# Shaping a minibinder against a polyketide cyclase

A surface that mixes oily side chains with polar loops poses a chemical problem: a binder has to cover the hydrophobic parts without stranding the polar groups that give up their water. The target here, a polyketide cyclase from Streptosporangiaceae, offers such a site, with phenylalanine, leucine and methionine beside loops carrying serine and charged residues. The binder is a 66-residue minibinder with three helices.

Target sequence: MSYVIKTGVDINASREAVWDVLVDFPRYGEWSNFSRVQGTAQVGNRLSMKMSGFSFRPTVTVAEPGEQLQWSGTLISERLFLGRHSFILRANPDGTTHLTNHEEFSGGLTTLMQRFMKQGGDNGYTAFNAGLKRQVEDRVTQQNRT

Starting binder: MERLLRVIRAFAVFMRTQFGISKEEAAEVERAFSEALRRYLRRGGTVTNFDGDVDEEELAELEAEE

Co-folded model of the target and the binder:
Amino acid sequence: MSYVIKTGVDINASREAVWDVLVDFPRYGEWSNFSRVQGTAQVGNRLSMKMSGFSFRPTVTVAEPGEQLQWSGTLISERLFLGRHSFILRANPDGTTHLTNHEEFSGGLTTLMQRFMKQGGDNGYTAFNAGLKRQVEDRVTQQNRT
Amino acid sequence: MERLLRVIRAFAVFMRTQFGISKEEAAEVERAFSEALRRYLRRGGTVTNFDGDVDEEELAELEAEE
Repeated sequence: MSYVIKTGVDINASREAVWDVLVDFPRYGEWSNFSRVQGTAQVGNRLSMKMSGFSFRPTVTVAEPGEQLQWSGTLISERLFLGRHSFILRANPDGTTHLTNHEEFSGGLTTLMQRFMKQGGDNGYTAFNAGLKRQVEDRVTQQNRT
Repeated sequence: MERLLRVIRAFAVFMRTQFGISKEEAAEVERAFSEALRRYLRRGGTVTNFDGDVDEEELAELEAEE
């Protein structure tokens, strides 16, 4: 059983510009709802992430520059609860970027969570998307001035 | 065991802020995940990749906001 949360945003910048911010983990606290992220965007590496009193260390599973970043982690075991979080970048015809922010939860405990998550469980993801957009666009503006 | 159960409690609080579930729903998540953990360990399971930890100061702040 799995449950998917999928959100998105259009960012007025190239995929490469979005990627540069997306993998700049030490600066996540400046713009995202993560208070701290440490690590590198390299497949097999574990990140250290902190949000809302909870710290976790997911593993980077996809790191394709300008295309996709994915990390995954489990609570207890993969058969009980596994989260897979993907950030997918696609170029729009005008050269701007569409971000798809996709998280899949799987495992036996996901059924319980589905009961509760119907009521707009994407607020944190939407806030992340808006923060990323602002940070990318601000950084591009600063670069254009030099 | 105590550490893992505390991590599940922190996860339940995280779900309130990230997914917007109620305090009552978060308590049900905590209870269900805790029972699943106890059963899993009783059956000889091992937790080798569980990576959660608790920020006690931040958790206390969130709980006080009721």

All structures and changes in binding are computational predictions, and none is confirmed by measurement. Each variant is made from the running best and compared with it. Mutations are always in the binder.

## 1. Phe14 to Leu, Phe19 to Val

The binder is modified through Phe14 to Leu and Phe19 to Val, and its predicted affinity holds steady. Both sit in helix 1. Leu14 keeps the ring's contacts with the target's Met51 and Phe54. Phe19 reaches the target's Ile5, Phe105, Met117, Gly121 and Tyr125, whereas the short valine retains only Met117. The contacts do not explain why this loss goes unpenalized. The starting design remains the running best.

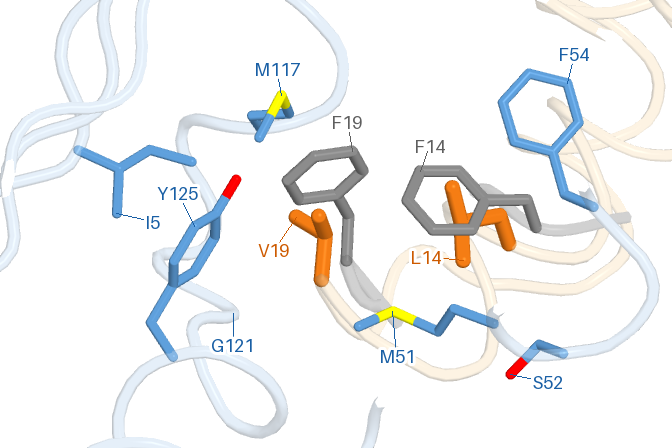
Phe19 to Val and Phe14 to Leu, with old side chains in gray, new ones in orange and target residues, including Met51, Phe54, Met117 and Tyr125, in blue. In every panel, a dashed line is a polar contact in that particular model; the text counts only contacts that most of the models share.

## 2. Phe14 to His, Tyr40 to Arg

Bottom line on Phe14 to His with Tyr40 to Arg: predicted binding is essentially unaffected. Histidine, flat but more polar, still lies against the target's Met51 and Phe54, suggesting some latitude at position 14. In helix 2, Arg40 only grazes the target's Ile76, Ser77 and Leu80, where tyrosine rests on Ile76 and Leu80. Neither mutation is kept.

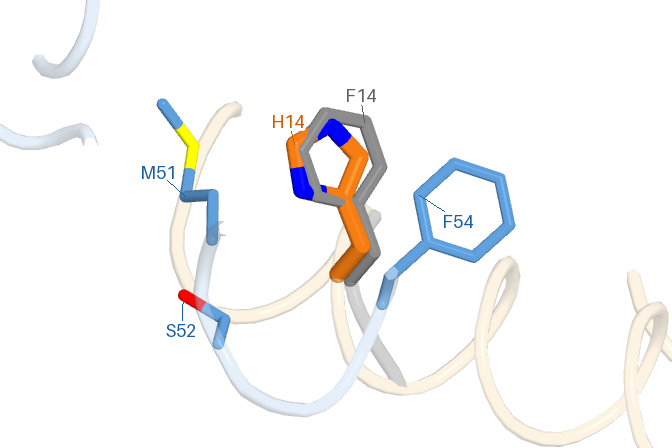
Phe14 to His beside the target's Met51, Ser52 and Phe54.

## 3. Gln18 to Asn, Asp55 to Arg

Predicted affinity for the variant with Gln18 to Asn and Asp55 to Arg stays about the same. The shorter Asn18, in helix 1, loosens the contact with the target's Gly124. The charge reversal at loop position 55 removes a salt bridge to the target's Lys50 and a backbone hydrogen bond to its Gly53. These links may contribute little on balance, as is common when water competes for polar groups. Both mutations are dropped.

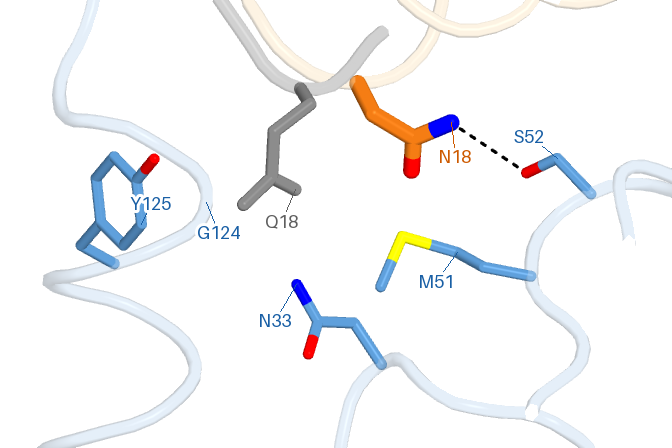
Gln18 to Asn near the target's Met51, Ser52 and Gly124.

## 4. Gln18 to Tyr, Leu37 to Val

With Gln18 to Tyr and Leu37 to Val, modelled affinity holds steady. Tyr18 extends beyond the target's Gly124 to its Asn33, Met51 and Tyr125, and forms a backbone hydrogen bond with Gly124. In helix 2, the smaller Val37 largely withdraws from the target's Ile76. A gain and a loss could be cancelling, but the pair cannot show that, and it is set aside.

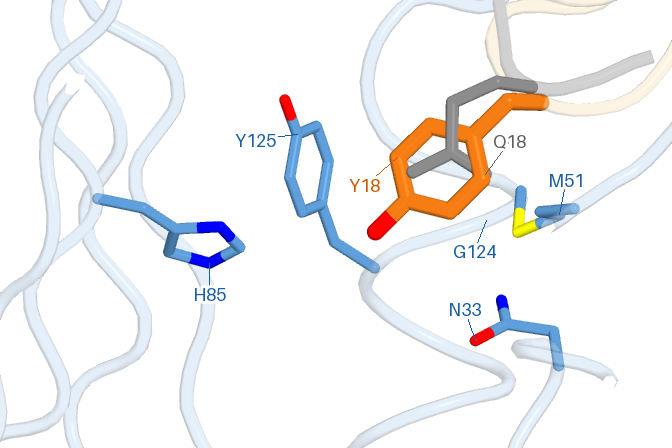
Gln18 to Tyr among the target's Asn33, Met51, Gly124 and Tyr125.

## 5. Thr17 to Leu

Bottom line on Thr17 to Leu: no appreciable change in computed binding. Leucine at this helix 1 position still touches the target's Ser52 but lacks the hydroxyl to hydrogen-bond with it. The binder's Gln18 picks up a hydrogen bond to that serine, perhaps compensating. The running best keeps threonine.

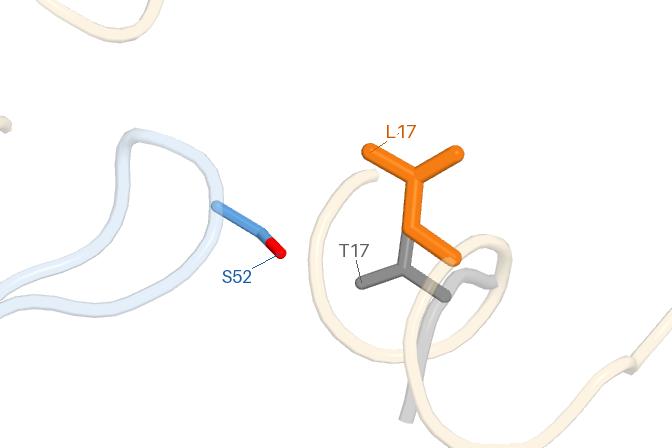
Thr17 to Leu next to the target's Ser52.

## 6. Phe33 to Trp, Tyr40 to His

Predicted affinity for the variant with Phe33 to Trp and Tyr40 to His stays level. In helix 2, Trp33 occupies the same hydrophobic patch as phenylalanine, formed by the target's Leu75, Phe81, Leu109 and Met113, and adds a hydrogen bond to the Leu109 backbone. His40 preserves the contacts with the target's Ile76 and Leu80. The patch seems to accept a larger ring without obvious reward, and neither mutation is retained.

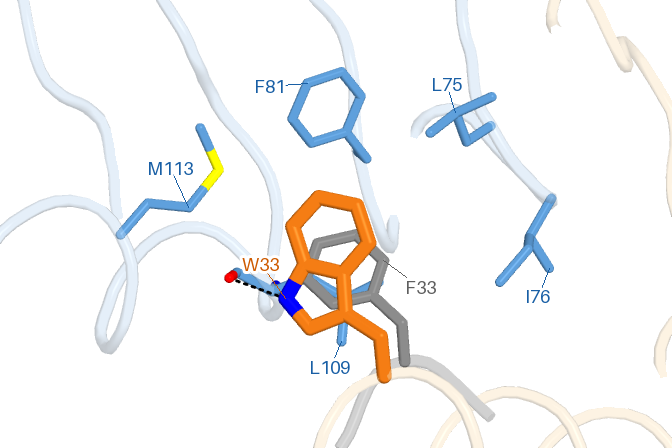
Phe33 to Trp against the target's Leu75, Phe81, Leu109 and Met113.

## 7. Glu25 to Tyr

Glu25 to Tyr modifies helix 2, and expected affinity holds steady. Glutamate lies against the target's Phe116 and hydrogen-bonds to its Gln119. Tyrosine simply rests against Gln119, so the new ring does not pair with the target's aromatic side chain. The mutation is not carried forward.

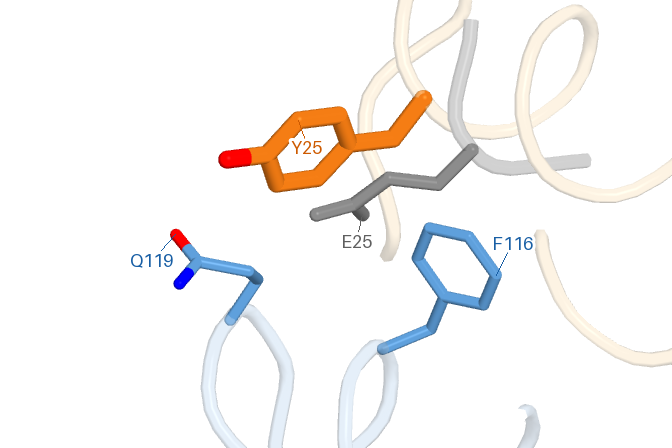
Glu25 to Tyr beside the target's Phe116 and Gln119.

## 8. Glu25 to Ser, Glu28 to Lys

Bottom line on Glu25 to Ser with Glu28 to Lys: predicted binding is about as before. Ser25 keeps both the contact with the target's Phe116 and the hydrogen bond to its Gln119. One turn along helix 2, Lys28 meets Phe116 as glutamate does. Negative charge appears dispensable here, plausibly because either long side chain at position 28 can offer its methylene groups to the ring. The running best is unchanged.

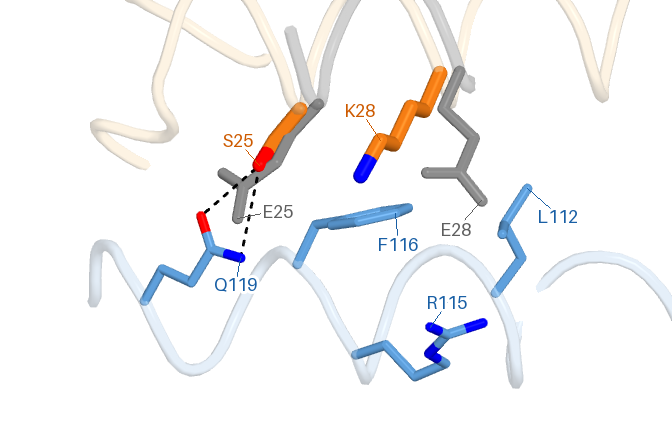
Glu25 to Ser and Glu28 to Lys near the target's Leu112, Arg115, Phe116 and Gln119.

## 9. Leu62 to Ala

Predicted affinity for the Leu62 to Ala variant goes up. Both side chains touch the target's Ser52 from helix 3, and with alanine the binder's Glu58 gains a hydrogen bond to the target's Ser35. A smaller residue may let the helix settle more comfortably against this polar loop, though the contacts change only modestly. This variant becomes the running best.

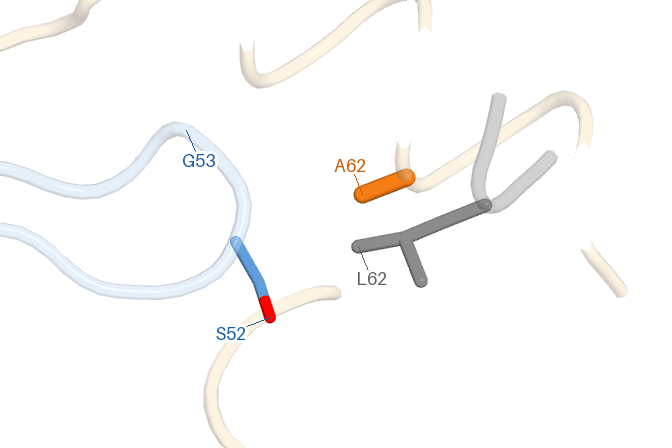
Leu62 to Ala beside the target's Ser52 and Gly53.

## 10. Glu25 to Ser, Leu37 to Gln

The binder is modified through Glu25 to Ser and Leu37 to Gln, and its predicted affinity falls. Ser25 maintains contact with the target's Phe116 and adds a hydrogen bond to its Gln119. Gln37 still touches the target's Ile76, but brings a polar amide to a side chain that cannot hydrogen-bond. Since Ser25 is tolerated in variant 8 and the nonpolar Val37 in variant 4, glutamine is the likelier cause, although it is not tested alone. Both mutations are discarded.

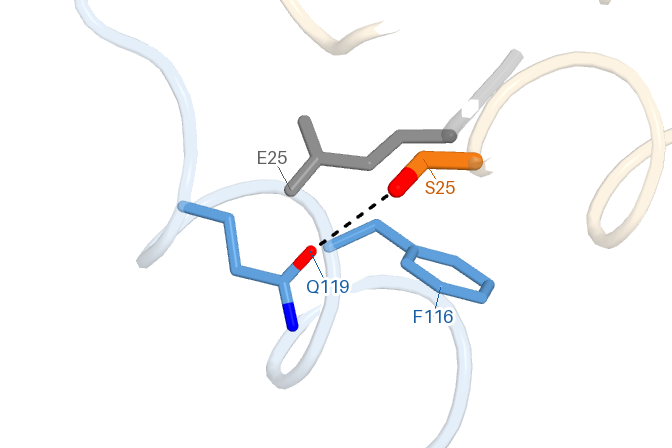
Glu25 to Ser with the target's Phe116 and Gln119.

## 11. Phe50 to Val, Asp53 to Ser

Bottom line on Phe50 to Val with Asp53 to Ser: modelled binding is largely unaffected. Both lie in the binder's loop after helix 2. Val50 gives up the ring's contacts with the target's Leu75 and Ile76, while the binder's Val7 gains contact with both, possibly making up the difference. Ser53 keeps the hydrogen bond to the target's Ser55, which joins backbone to backbone and needs no particular side chain. The pair is not kept.

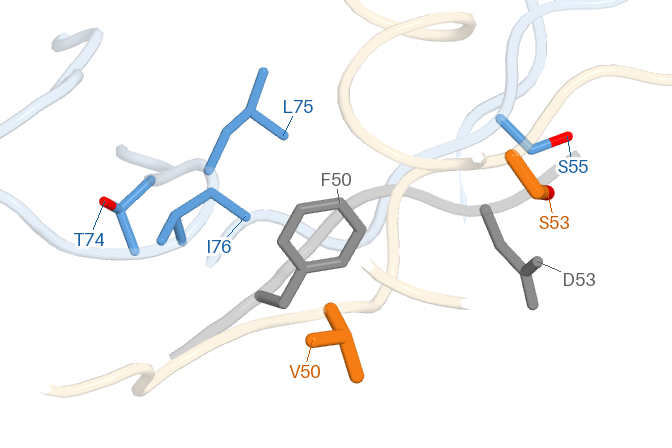
Asp53 to Ser and Phe50 to Val near the target's Ser55, Thr74, Leu75 and Ile76.

## 12. Ala32 to Val, Gly52 to Glu

Predicted affinity for the variant with Ala32 to Val and Gly52 to Glu goes up. In helix 2, valine makes firm contact with the target's Leu112, which alanine only brushes. In the loop, glycine has merely glancing contacts, whereas Glu52 lies along the target's Phe54 and Leu75 and hydrogen-bonds to the backbone of its Ile76. Each mutation plausibly fills unused space, and their contributions cannot be separated. Both enter the running best.

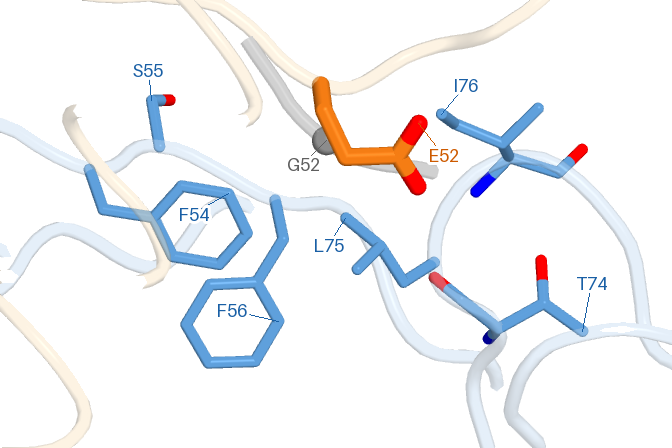
Gly52 to Glu among the target's Phe54, Leu75 and Ile76.

## 13. Val7 to Ile

Val7 to Ile lengthens a helix 1 side chain, and computed affinity holds steady. Either residue only skims the target's Phe54 and Leu75, so the extra carbon apparently fails to close the gap. The running best keeps valine.

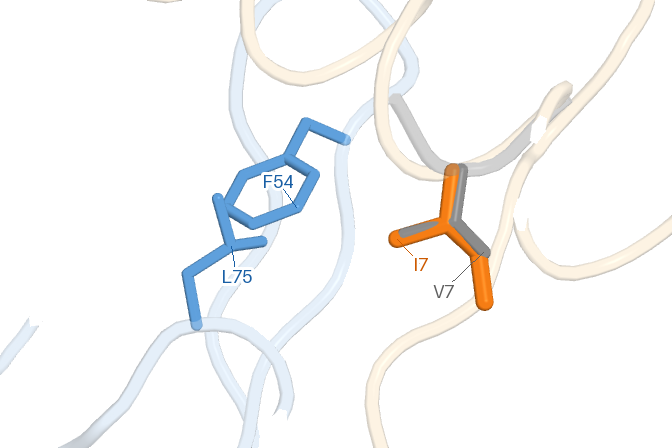
Val7 to Ile near the target's Phe54 and Leu75.

## 14. Ala62 to Ser

Bottom line on Ala62 to Ser: predicted binding is much the same. Serine preserves the contact with the target's Ser52, consistent with small size mattering more than polarity here. Elsewhere, the binder's Tyr40 and Thr48 gain hydrogen bonds to the target's Ser77 and Ile76, respectively, while some hydrophobic contacts lapse. Alanine stays.

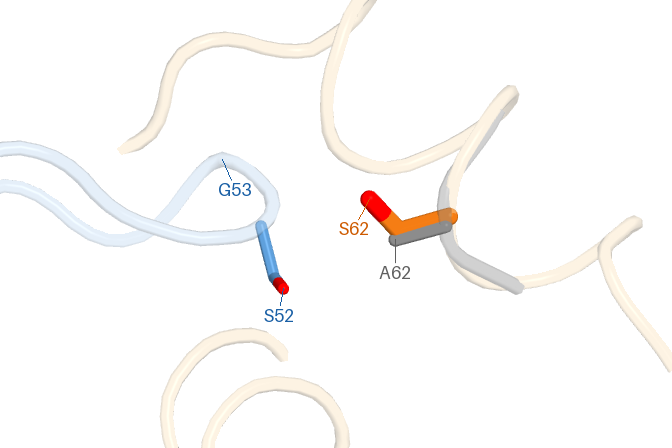
Ala62 to Ser beside the target's Ser52 and Gly53.

## 15. Val7 to Ile, Thr17 to Phe

Predicted affinity for the variant with Val7 to Ile and Thr17 to Phe goes up sharply. Ile7 remains at the fringe of the target's Phe54, Leu75 and Ile76. Phe17 rests against the target's Ser52, giving up threonine's contacts with Asn33 and Met51 and its hydrogen bonds to Ser52 and Gly124. Farther away, the binder's Thr48 gains hydrogen bonds to the target's Ile76 backbone and Glu78, and its Tyr40 bonds to Ser77.

Ile7 alone is neutral in variant 13, which points to Phe17, by itself or together with Ile7. Hydrophobicity seems an incomplete explanation, since Leu17 is neutral in variant 5, albeit on an earlier design. The ring may shift how the binder sits, but the contacts do not account for the size of the gain, and some of the new bonds also appear in variant 14. Both mutations join the running best.

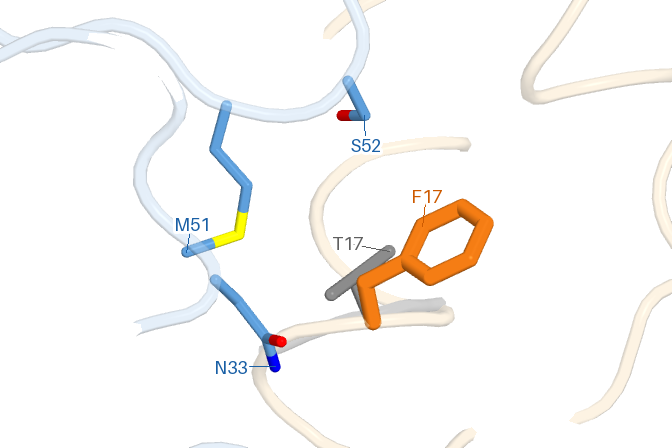
Thr17 to Phe with the target's Asn33, Met51 and Ser52.

## 16. Arg39 to Glu

Arg39 to Glu reverses a charge on helix 2, and expected affinity holds steady. Neither side chain makes lasting contact with the target, which probably explains the indifference. Arginine is retained.

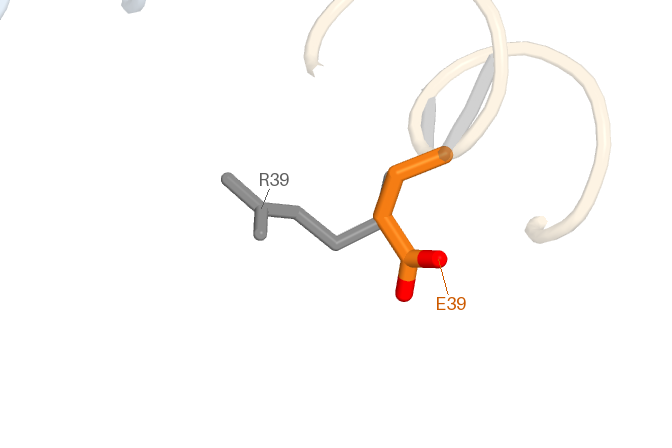
Arg39 to Glu, with no target residue close enough to be drawn.

## 17. Leu4 to Ile, Thr48 to Phe

Bottom line on Leu4 to Ile with Thr48 to Phe: poorer predicted binding. In helix 1, Ile4 loosens leucine's hold on the target's Ile76, and the binder's Ile8 also loses contact there. In the loop, Phe48 no longer engages the target, forfeiting threonine's hydrogen bonds to the Ile76 backbone and Glu78. Either mutation could be responsible, as both appear to weaken the grip on the same target loop. Neither is kept.

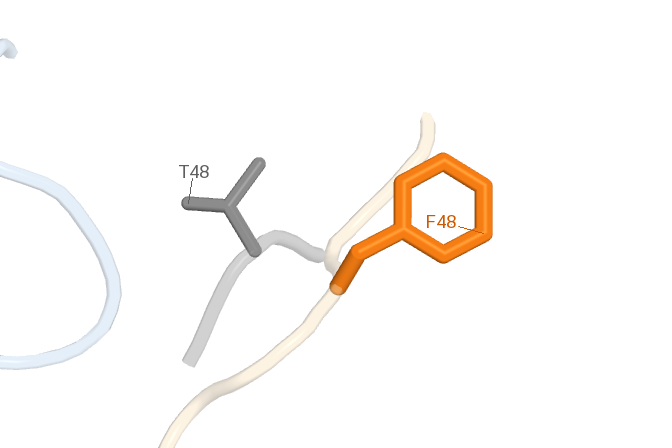
Thr48 to Phe, with the old binder laid onto the new pose and no target residue close enough to be drawn.

## 18. Phe19 to Leu

Predicted affinity for the Phe19 to Leu variant goes down. Leucine retains the target's Ile5 and Met117 but loses its Phe105, Met113 and Tyr125, and the binder's Phe17 slips off the target's Ser52. The ring seems to fill this hydrophobic pocket better in the present design. Val19 is tolerated alongside Leu14 in variant 1, however, so the preference may depend on the surrounding sequence. Phenylalanine stays.

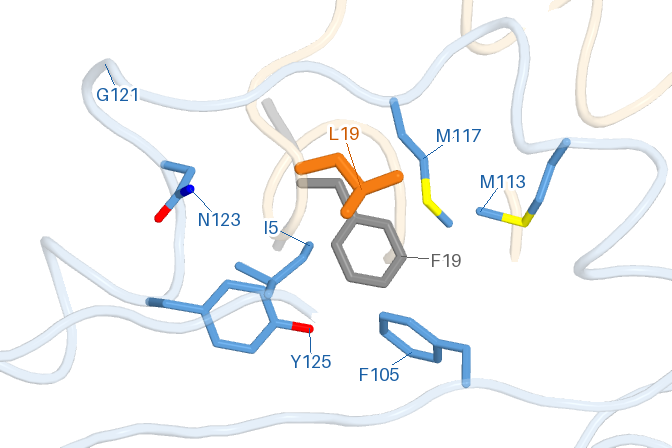
Phe19 to Leu among the target's Ile5, Phe105, Met113, Met117 and Tyr125.

## The resulting design

The best design overall is variant 15, which combines Val7 to Ile, Thr17 to Phe, Ala32 to Val, Gly52 to Glu and Leu62 to Ala. It is predicted to bind far better than the starting design, and its interface is modelled with confidence.

Final binder: MERLLRIIRAFAVFMRFQFGISKEEAAEVERVFSEALRRYLRRGGTVTNFDEDVDEEELAEAEAEE

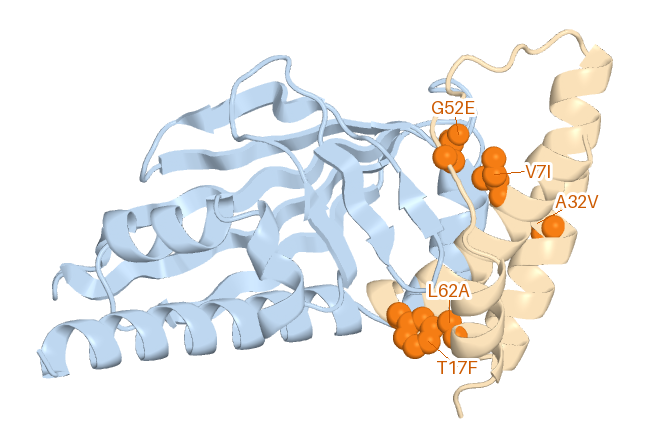
The whole final complex, with the target in pale blue, the binder in pale orange and side chains that differ from the start as orange spheres.

## What this target wants from a binder

The predictions favor broad hydrophobic coverage from helices 1 and 2. The binder's Phe11 and Phe14 cover the region around the target's Phe54, while Phe19 occupies the pocket lined by the target's Ile5, Phe105, Met117 and Tyr125. The binder's Val32 and Phe33 together meet the target's Leu109, Leu112 and Met113. Position 14 also accepts leucine or histidine, and position 33 tryptophan, in the pairs tried.

Beside the target's Ser52, the predictions favor phenylalanine at binder position 17, in a design carrying Ile7, and a small residue at 62. Around the target's Ile76, they favor nonpolar side chains at binder positions 4, 8 and 37, with hydrogen bonds from the binder's Thr48, Asn49 and Glu52. Binder positions 25, 28 and 39 appear permissive about charge.

The predictions argue against trimming the binder's Phe19 to leucine in the final design. More tentatively, because the evidence comes from paired mutations, they argue against a polar residue at binder position 37 and against disturbing the hold of Leu4 and Thr48 on the target's Ile76 loop.